Mutating a nanobody against a Perkinsus olseni hydrolase-fold protein

The target is an alpha/beta hydrolase fold-3 domain-containing protein from Perkinsus olseni, or possibly one domain of it: MGVSPERIAIAGDSAGGDMAVLALVQLRNKKIPLPGCACLLSPWVDLADKVDYFDQTPQQTPRELPGSESVTSSSRRGSSRRRKSSYDQGAYTCVDYLPADLVVDFAQLAIGDISADDPRVSAMYADLRGLPDMLIHAGQAELLLPQIERFAAKFSAQKSDRVELEYREFEDMVHVFQLFSFCCGPDEAPNRSLSDIADFIQRHTQPRVVSDNGNPLS

The starting binder is a nanobody (VHH) of 126 residues: QVQLQESGGGLVMTGGSLRLSCAVSGRTSNIAQMAWFRQAPGKEREFVSGMSSRLGISYSADSVKDRFTISRDKTKNTVYLQMNSLKPEDTAVYYCAANERFIIPPNLLASRFDYWGQGTQVTVSS

Folding the sequences together gives this model.
Amino acid sequence: MGVSPERIAIAGDSAGGDMAVLALVQLRNKKIPLPGCACLLSPWVDLADKVDYFDQTPQQTPRELPGSESVTSSSRRGSSRRRKSSYDQGAYTCVDYLPADLVVDFAQLAIGDISADDPRVSAMYADLRGLPDMLIHAGQAELLLPQIERFAAKFSAQKSDRVELEYREFEDMVHVFQLFSFCCGPDEAPNRSLSDIADFIQRHTQPRVVSDNGNPLS
Amino acid sequence: QVQLQESGGGLVMTGGSLRLSCAVSGRTSNIAQMAWFRQAPGKEREFVSGMSSRLGISYSADSVKDRFTISRDKTKNTVYLQMNSLKPEDTAVYYCAANERFIIPPNLLASRFDYWGQGTQVTVSS
């Protein structure tokens, strides 16, 4: 290939965001040179967070008027007790196209016998020290927002002083909203997100030693 | 869409304290980072202290981290900078800034911020 590792960016959305972080953790652990940066779009990094997702039954219809019966979730019987207690976080109206029940079901299929909080499957529980510069984008209306915020805070606390975190939430946007960039204007959130990602990659994949004497070129 | 207005500057003796305020108005739902910058005469605008309301994080430049504290009153939509143990080298125009990105780099530059107040003068006399 001939490309220096620091000129490489790794990116992933949703489960791919988790995989991107876990790949970086493996490269670090094996002392293999890391990419220059990572870009995570709506990363699904905490499969154990299914307690919160179990209890957040999405409301896909408008709320009823005040004074009517409560807008109760369509909680599943048997397994939904824990889902109901996390569902109270659902004052947060879910407009995400990714329903909580589906997220929980996919987590169970993906992990098999491995615990959902095992750092080999959930980047949330991995050691994030020594990872490269990182961009994280999330929609403010997406189901995964709480875990994405927790992950960004964890990375902020564990990163070295030389490593940059860039974190941005986009108002009214849903899970992996960048997929809708093809039908949006350049100033709308999907394209603003893609523009930020491009700028971040450009800033963070330049060699730090690019001159004959090892000094960076300006 | 976002307007920032600083207040609370003034003259203070070495060792004294001031609290700066930044009133935030307009469309704030996308704001991820609030920060204070300062510019001394003949110098570039430099980062002082910043915070994320979304992530519950605050941080300050090394030169002030033991003396200055950034905080927020959500009900008043106001950000504060508590400045203690002031020194003459703290003399500067202090600016409130806001950003739609939360950024923690080695060197947080003013060019990374979207919105600015007009500044408030802080003068620390001997």

Residues are numbered sequentially along each chain, not by an antibody scheme. All structures and outcomes here are computed, not measured, so real binding may differ.

The site centres on a target strand running from E164 to F170, with neighbouring helices and loops. The strand presents charged side chains at E164, E166, R168 and E169, and hydrophobic ones at L165 and Y167. The binder's CDR3 lies along it, pairing backbone to backbone. CDR2 meets target Y167, E169 and the helix bearing E149, A152 and A153, while CDR1 reaches the target's loop residues Q140 and E171. Each candidate mutates the best design so far and is compared with it.

1. Is F102Y, in CDR3, predicted to be favourable or unfavourable for binding? Neither; it looks neutral, and F102 stays. Both rings rest against target L165 and Y167, and the backbone hydrogen bond to Y167 persists. The tyrosine adds a hydrogen bond to target S156, but this may only repay the cost of taking its hydroxyl out of water.

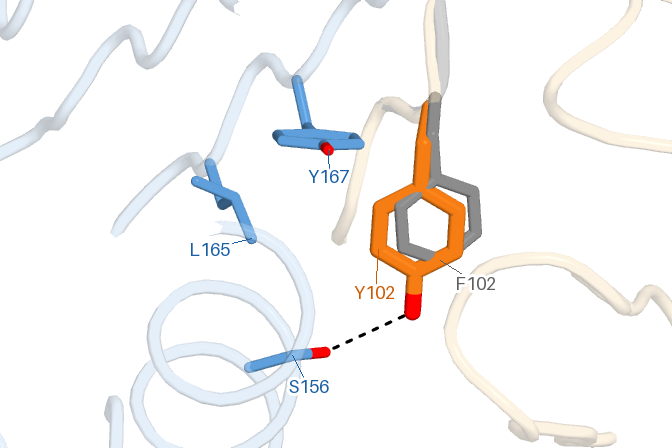
F102Y with the old side chain in gray, the new one in orange, and target S156, L165 and Y167 in blue. Throughout, dashed lines are the polar contacts of just the one model drawn; the text counts only contacts that most of the models share.

2. Would L55Y, in CDR2, hurt the binder's modelled grip on the target? Yes, it is predicted to weaken binding greatly, so L55 stays. The leucine nestles among target E149, A152 and Y167, where helix meets strand. The tyrosine candidate cannot be placed reliably on the target, so its contacts offer no explanation. One possibility is that this spot cannot accommodate a hydroxyl at the tip of a rigid ring.

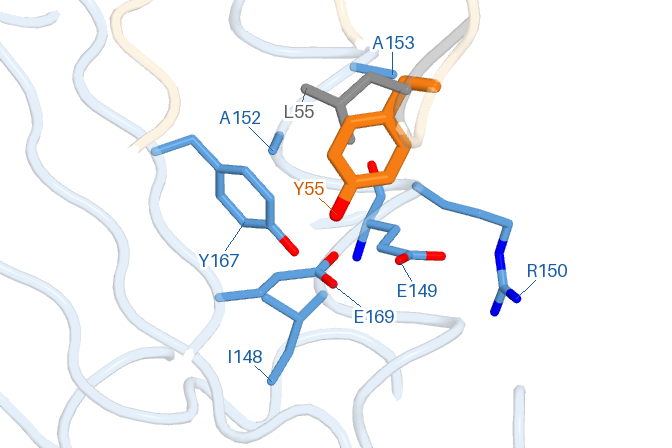
L55Y, laid onto the earlier design's pose, with target residues including E149, A152, A153 and Y167.

3. Do I57K in CDR2 and R112N in CDR3 together make this a weaker binder? Yes, a far weaker one by prediction, and neither mutation is kept. Beforehand, binder I57 touches target A153, and binder R112 forms salt bridges with target E164 and E166. Afterwards the binding geometry is too uncertain to read. Lysine brings charge to a small nonpolar contact, and asparagine removes the charge that matches the glutamates. Either or both could be responsible.

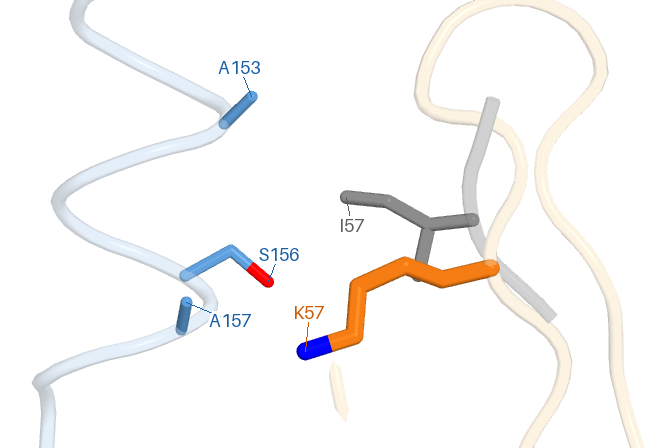
I57K beside target A153, S156 and A157.

4. Does the candidate with S29T, in CDR1, bind more tightly than the best design so far? Yes, it is predicted to, and T29 is carried forward. Like serine, threonine touches and hydrogen-bonds to target E171 while its backbone bonds to target Q140. Elsewhere, binder R54 gains a salt bridge to target E149 and binder I104 meets target L165, while binder P106 leaves target R162. The unchanged local contacts do not explain the gain, though the branched side chain may steady the loop.

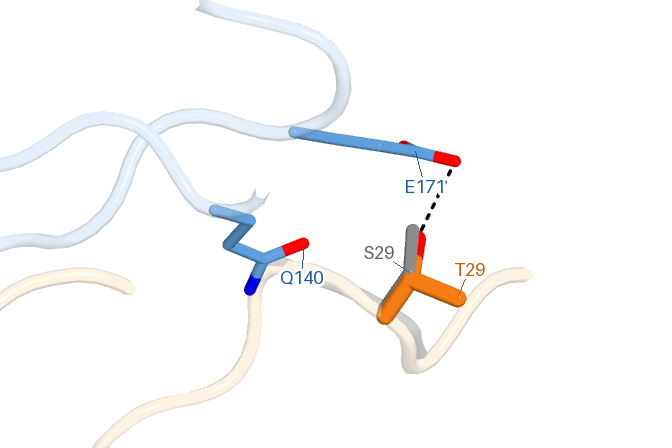
S29T beside target Q140 and E171.

5. Is P105S, in CDR3, favourable or unfavourable for binding? Favourable, by prediction, and S105 joins T29 in the best design so far. Proline only leans against target E164, whereas serine keeps that contact and adds a hydrogen bond. Binder P106 regains target R162, although binder R54 loses its bridge to E149, and binder L55 and I104 lose contact with target A153 and L165 respectively. Proline cannot donate a hydrogen bond, so supplying a donor beside the glutamate plausibly helps, as may a freer backbone.

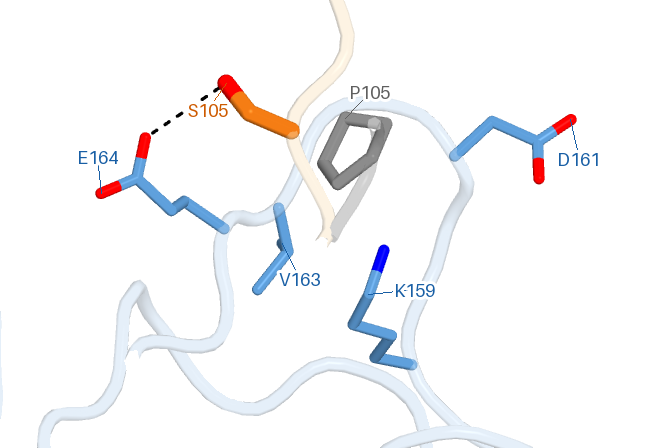
P105S with target K159, D161, V163 and E164.

6. Would Q33M in CDR1, combined with I104Q in CDR3, hurt the binder's grip? No, the pair is expected to improve it, and both are kept. Position 33 makes no lasting contact with the target in either form. At 104, glutamine preserves the contact with target K159 and the backbone pairing with target L165, and adds a hydrogen bond to target S156. That bond is a tempting explanation, but methionine could act within the nanobody, and neither mutation is tested alone.

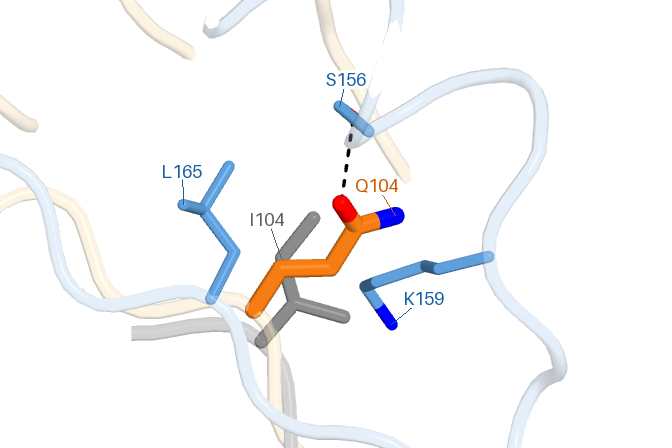
I104Q with target S156, K159 and L165.

7. Does Q104E make the nanobody a weaker binder? No, predicted binding is about the same, and Q104 stays. Glutamate has a similar shape and keeps the same contacts with target S156, K159 and L165. Its negative charge forms no salt bridge with K159, a reminder that neighbouring opposite charges do not always pair.

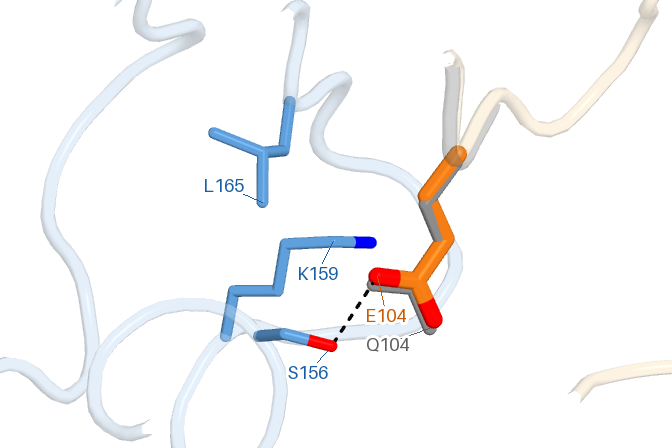
Q104E with target S156, K159 and L165.

8. Does the I57G candidate bind more tightly than the best design so far? No, computed binding is essentially unchanged, and I57 stays. Removing this CDR2 side chain gives up its contact with target A153, but binder L55 now touches that alanine, and binder Q104 settles against target S156. The isoleucine's contact appears dispensable, perhaps because other residues compensate.

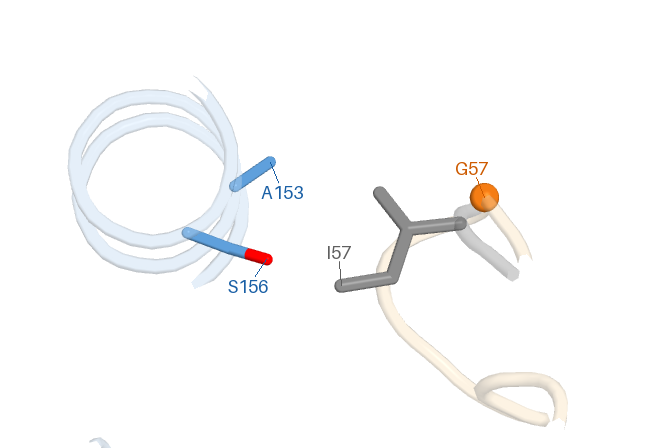
I57G beside target A153 and S156.

9. Is S105T favourable or unfavourable for binding? Neither; the prediction looks neutral, so S105 remains. Threonine lies against target E164 and hydrogen-bonds to it just as serine does. This suggests that the shared ability to donate a hydrogen bond matters more than an extra methyl group.

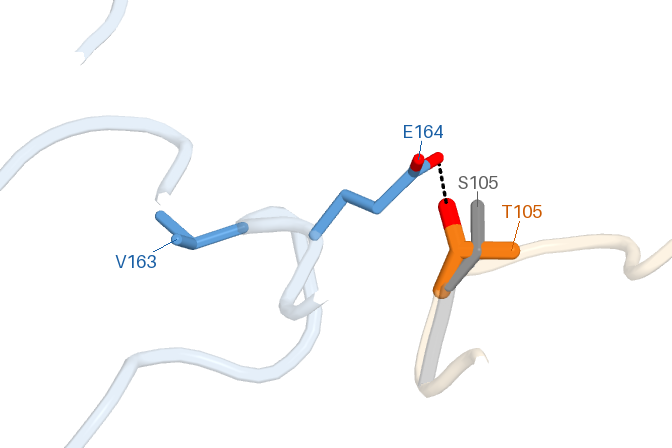
S105T beside target V163 and E164.

10. Would R112W, in CDR3, hurt the binder's grip on the target? Yes, it is expected to weaken binding, and R112 is retained. Arginine bridges to target E164 and E166, despite lying near the positive R203 of the target. Tryptophan rests against R203 but forfeits those bridges. Binder R101 also loses its salt bridge to target D196 and sits near R203 instead of R168, while binder T29 fits less closely against target E171. A large neutral ring seems a poor exchange for charge pairing at this acidic patch.

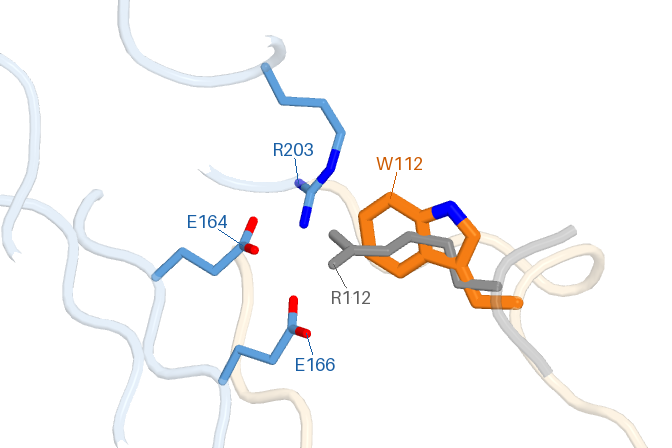
R112W with target E164, E166 and R203.

11. Does T29E, in CDR1, make this a weaker binder? No, modelled binding holds about level, and T29 stays. Glutamate loses the hydrogen bond to target E171 and puts a like charge beside it, yet still touches it and keeps the backbone bond to target Q140. The expected repulsion carries no clear penalty, possibly because water screens it.

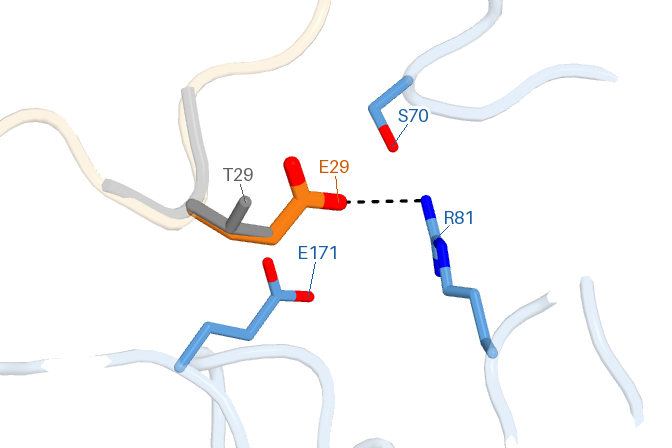
T29E, with the old binder laid onto the new pose, near target S70, R81 and E171.

12. Does the T29G candidate bind more tightly than the best design so far? No, predicted binding is essentially unchanged, and T29 again stays. Glycine gives up the contacts with target E171, leaving the backbone bond to target Q140. The side chain's hold on E171 therefore seems to matter little. Since flexible glycine does about as well, loop stiffening is a doubtful explanation for threonine's earlier advantage over serine.

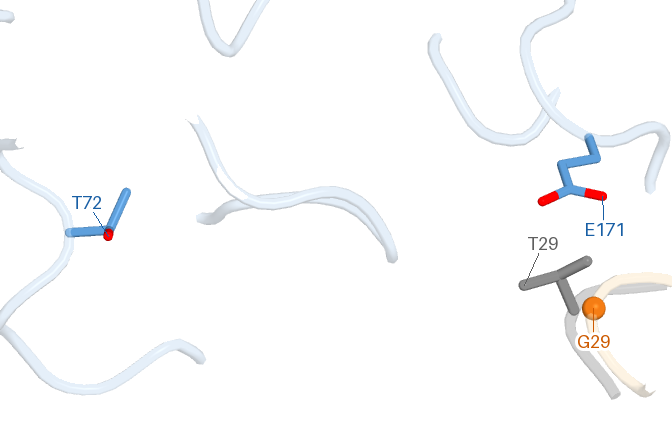
T29G near target T72 and E171.

13. Is F102Y favourable or unfavourable now that the binder carries T29, M33, Q104 and S105? Neither; it is again predicted to be neutral, and F102 is kept. This time the binder shifts on the target. Tyrosine retains the contact with target L165 and the backbone bond to target Y167, but no longer packs against Y167 and makes no hydrogen bond to target S156. The same mutation can thus make different contacts in a different background.

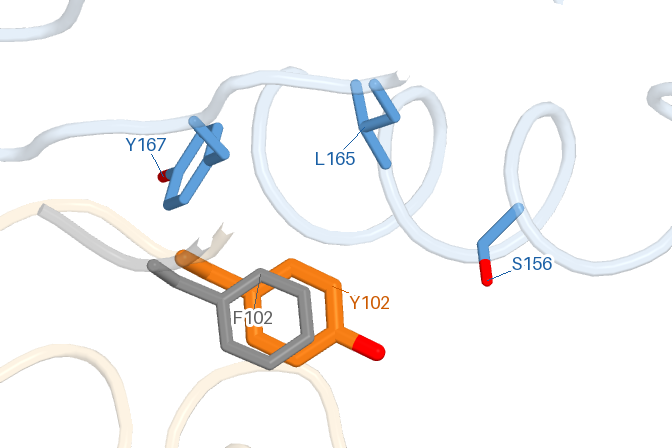
F102Y with target S156, L165 and Y167.

14. Would L55F, in CDR2, hurt the binder's grip? No, binding is expected to hold steady, and L55 stays. Phenylalanine keeps the contacts with target E149, A152 and Y167 and extends to A153, while binder R54 comes against target Y167. The added contact brings no clear gain. Because an aromatic ring fits here, the large predicted loss with tyrosine probably stems from its hydroxyl, through either polarity or extra length.

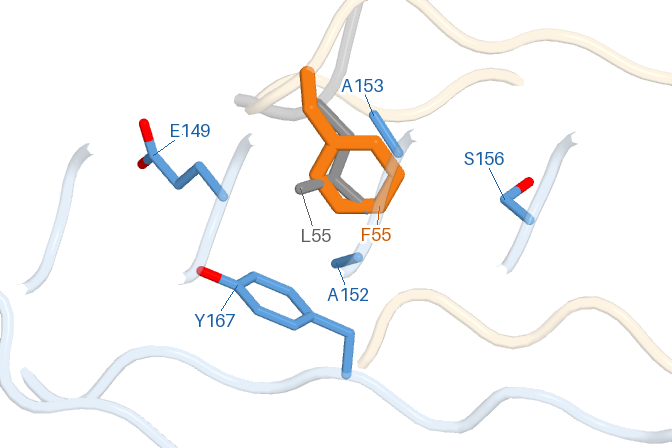
L55F with target E149, A152, A153, S156 and Y167.

The best design overall is candidate 6, which carries S29T, Q33M, I104Q and P105S. It is predicted to bind far better than the starting design, and its interface is modelled with confidence.

Its sequence is: QVQLQESGGGLVMTGGSLRLSCAVSGRTTNIAMMAWFRQAPGKEREFVSGMSSRLGISYSADSVKDRFTISRDKTKNTVYLQMNSLKPEDTAVYYCAANERFIQSPNLLASRFDYWGQGTQVTVSS

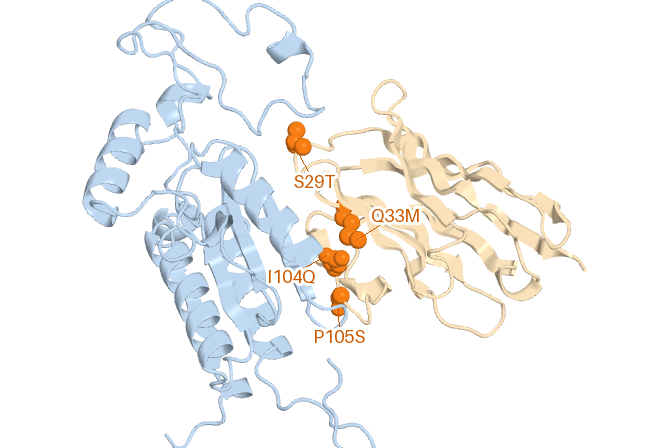
The whole final complex, with the target in pale blue, the binder in pale orange, and the side chains from S29T, Q33M, I104Q and P105S as orange spheres.

Against this target, the predictions favour a CDR3 that pairs with the strand, with the backbones of binder 102 and 104 bonded to target Y167 and L165. An aromatic ring suits 102, whether phenylalanine or tyrosine. At 104, glutamine or glutamate reaches target S156, although glutamine's advantage over isoleucine is seen only together with M33. At 105, a small hydroxyl-bearing side chain facing target E164 is preferred to proline.

Matching charges surround this core. Binder R112 pairs with target E164 and E166, and has the most direct support. The other salt bridges come from binder residues that are never mutated: R101 with target E166 and D196, E100 with target R168, R54 with target E169, and R27 with target E171.

Beside the helix, the predictions favour a nonpolar leucine or phenylalanine at binder 55. Position 57 can do without its side chain, and position 29 accepts threonine, glutamate or glycine about equally. The predictions argue against tyrosine at 55, against trading R112 for tryptophan, and against combining I57K with R112N.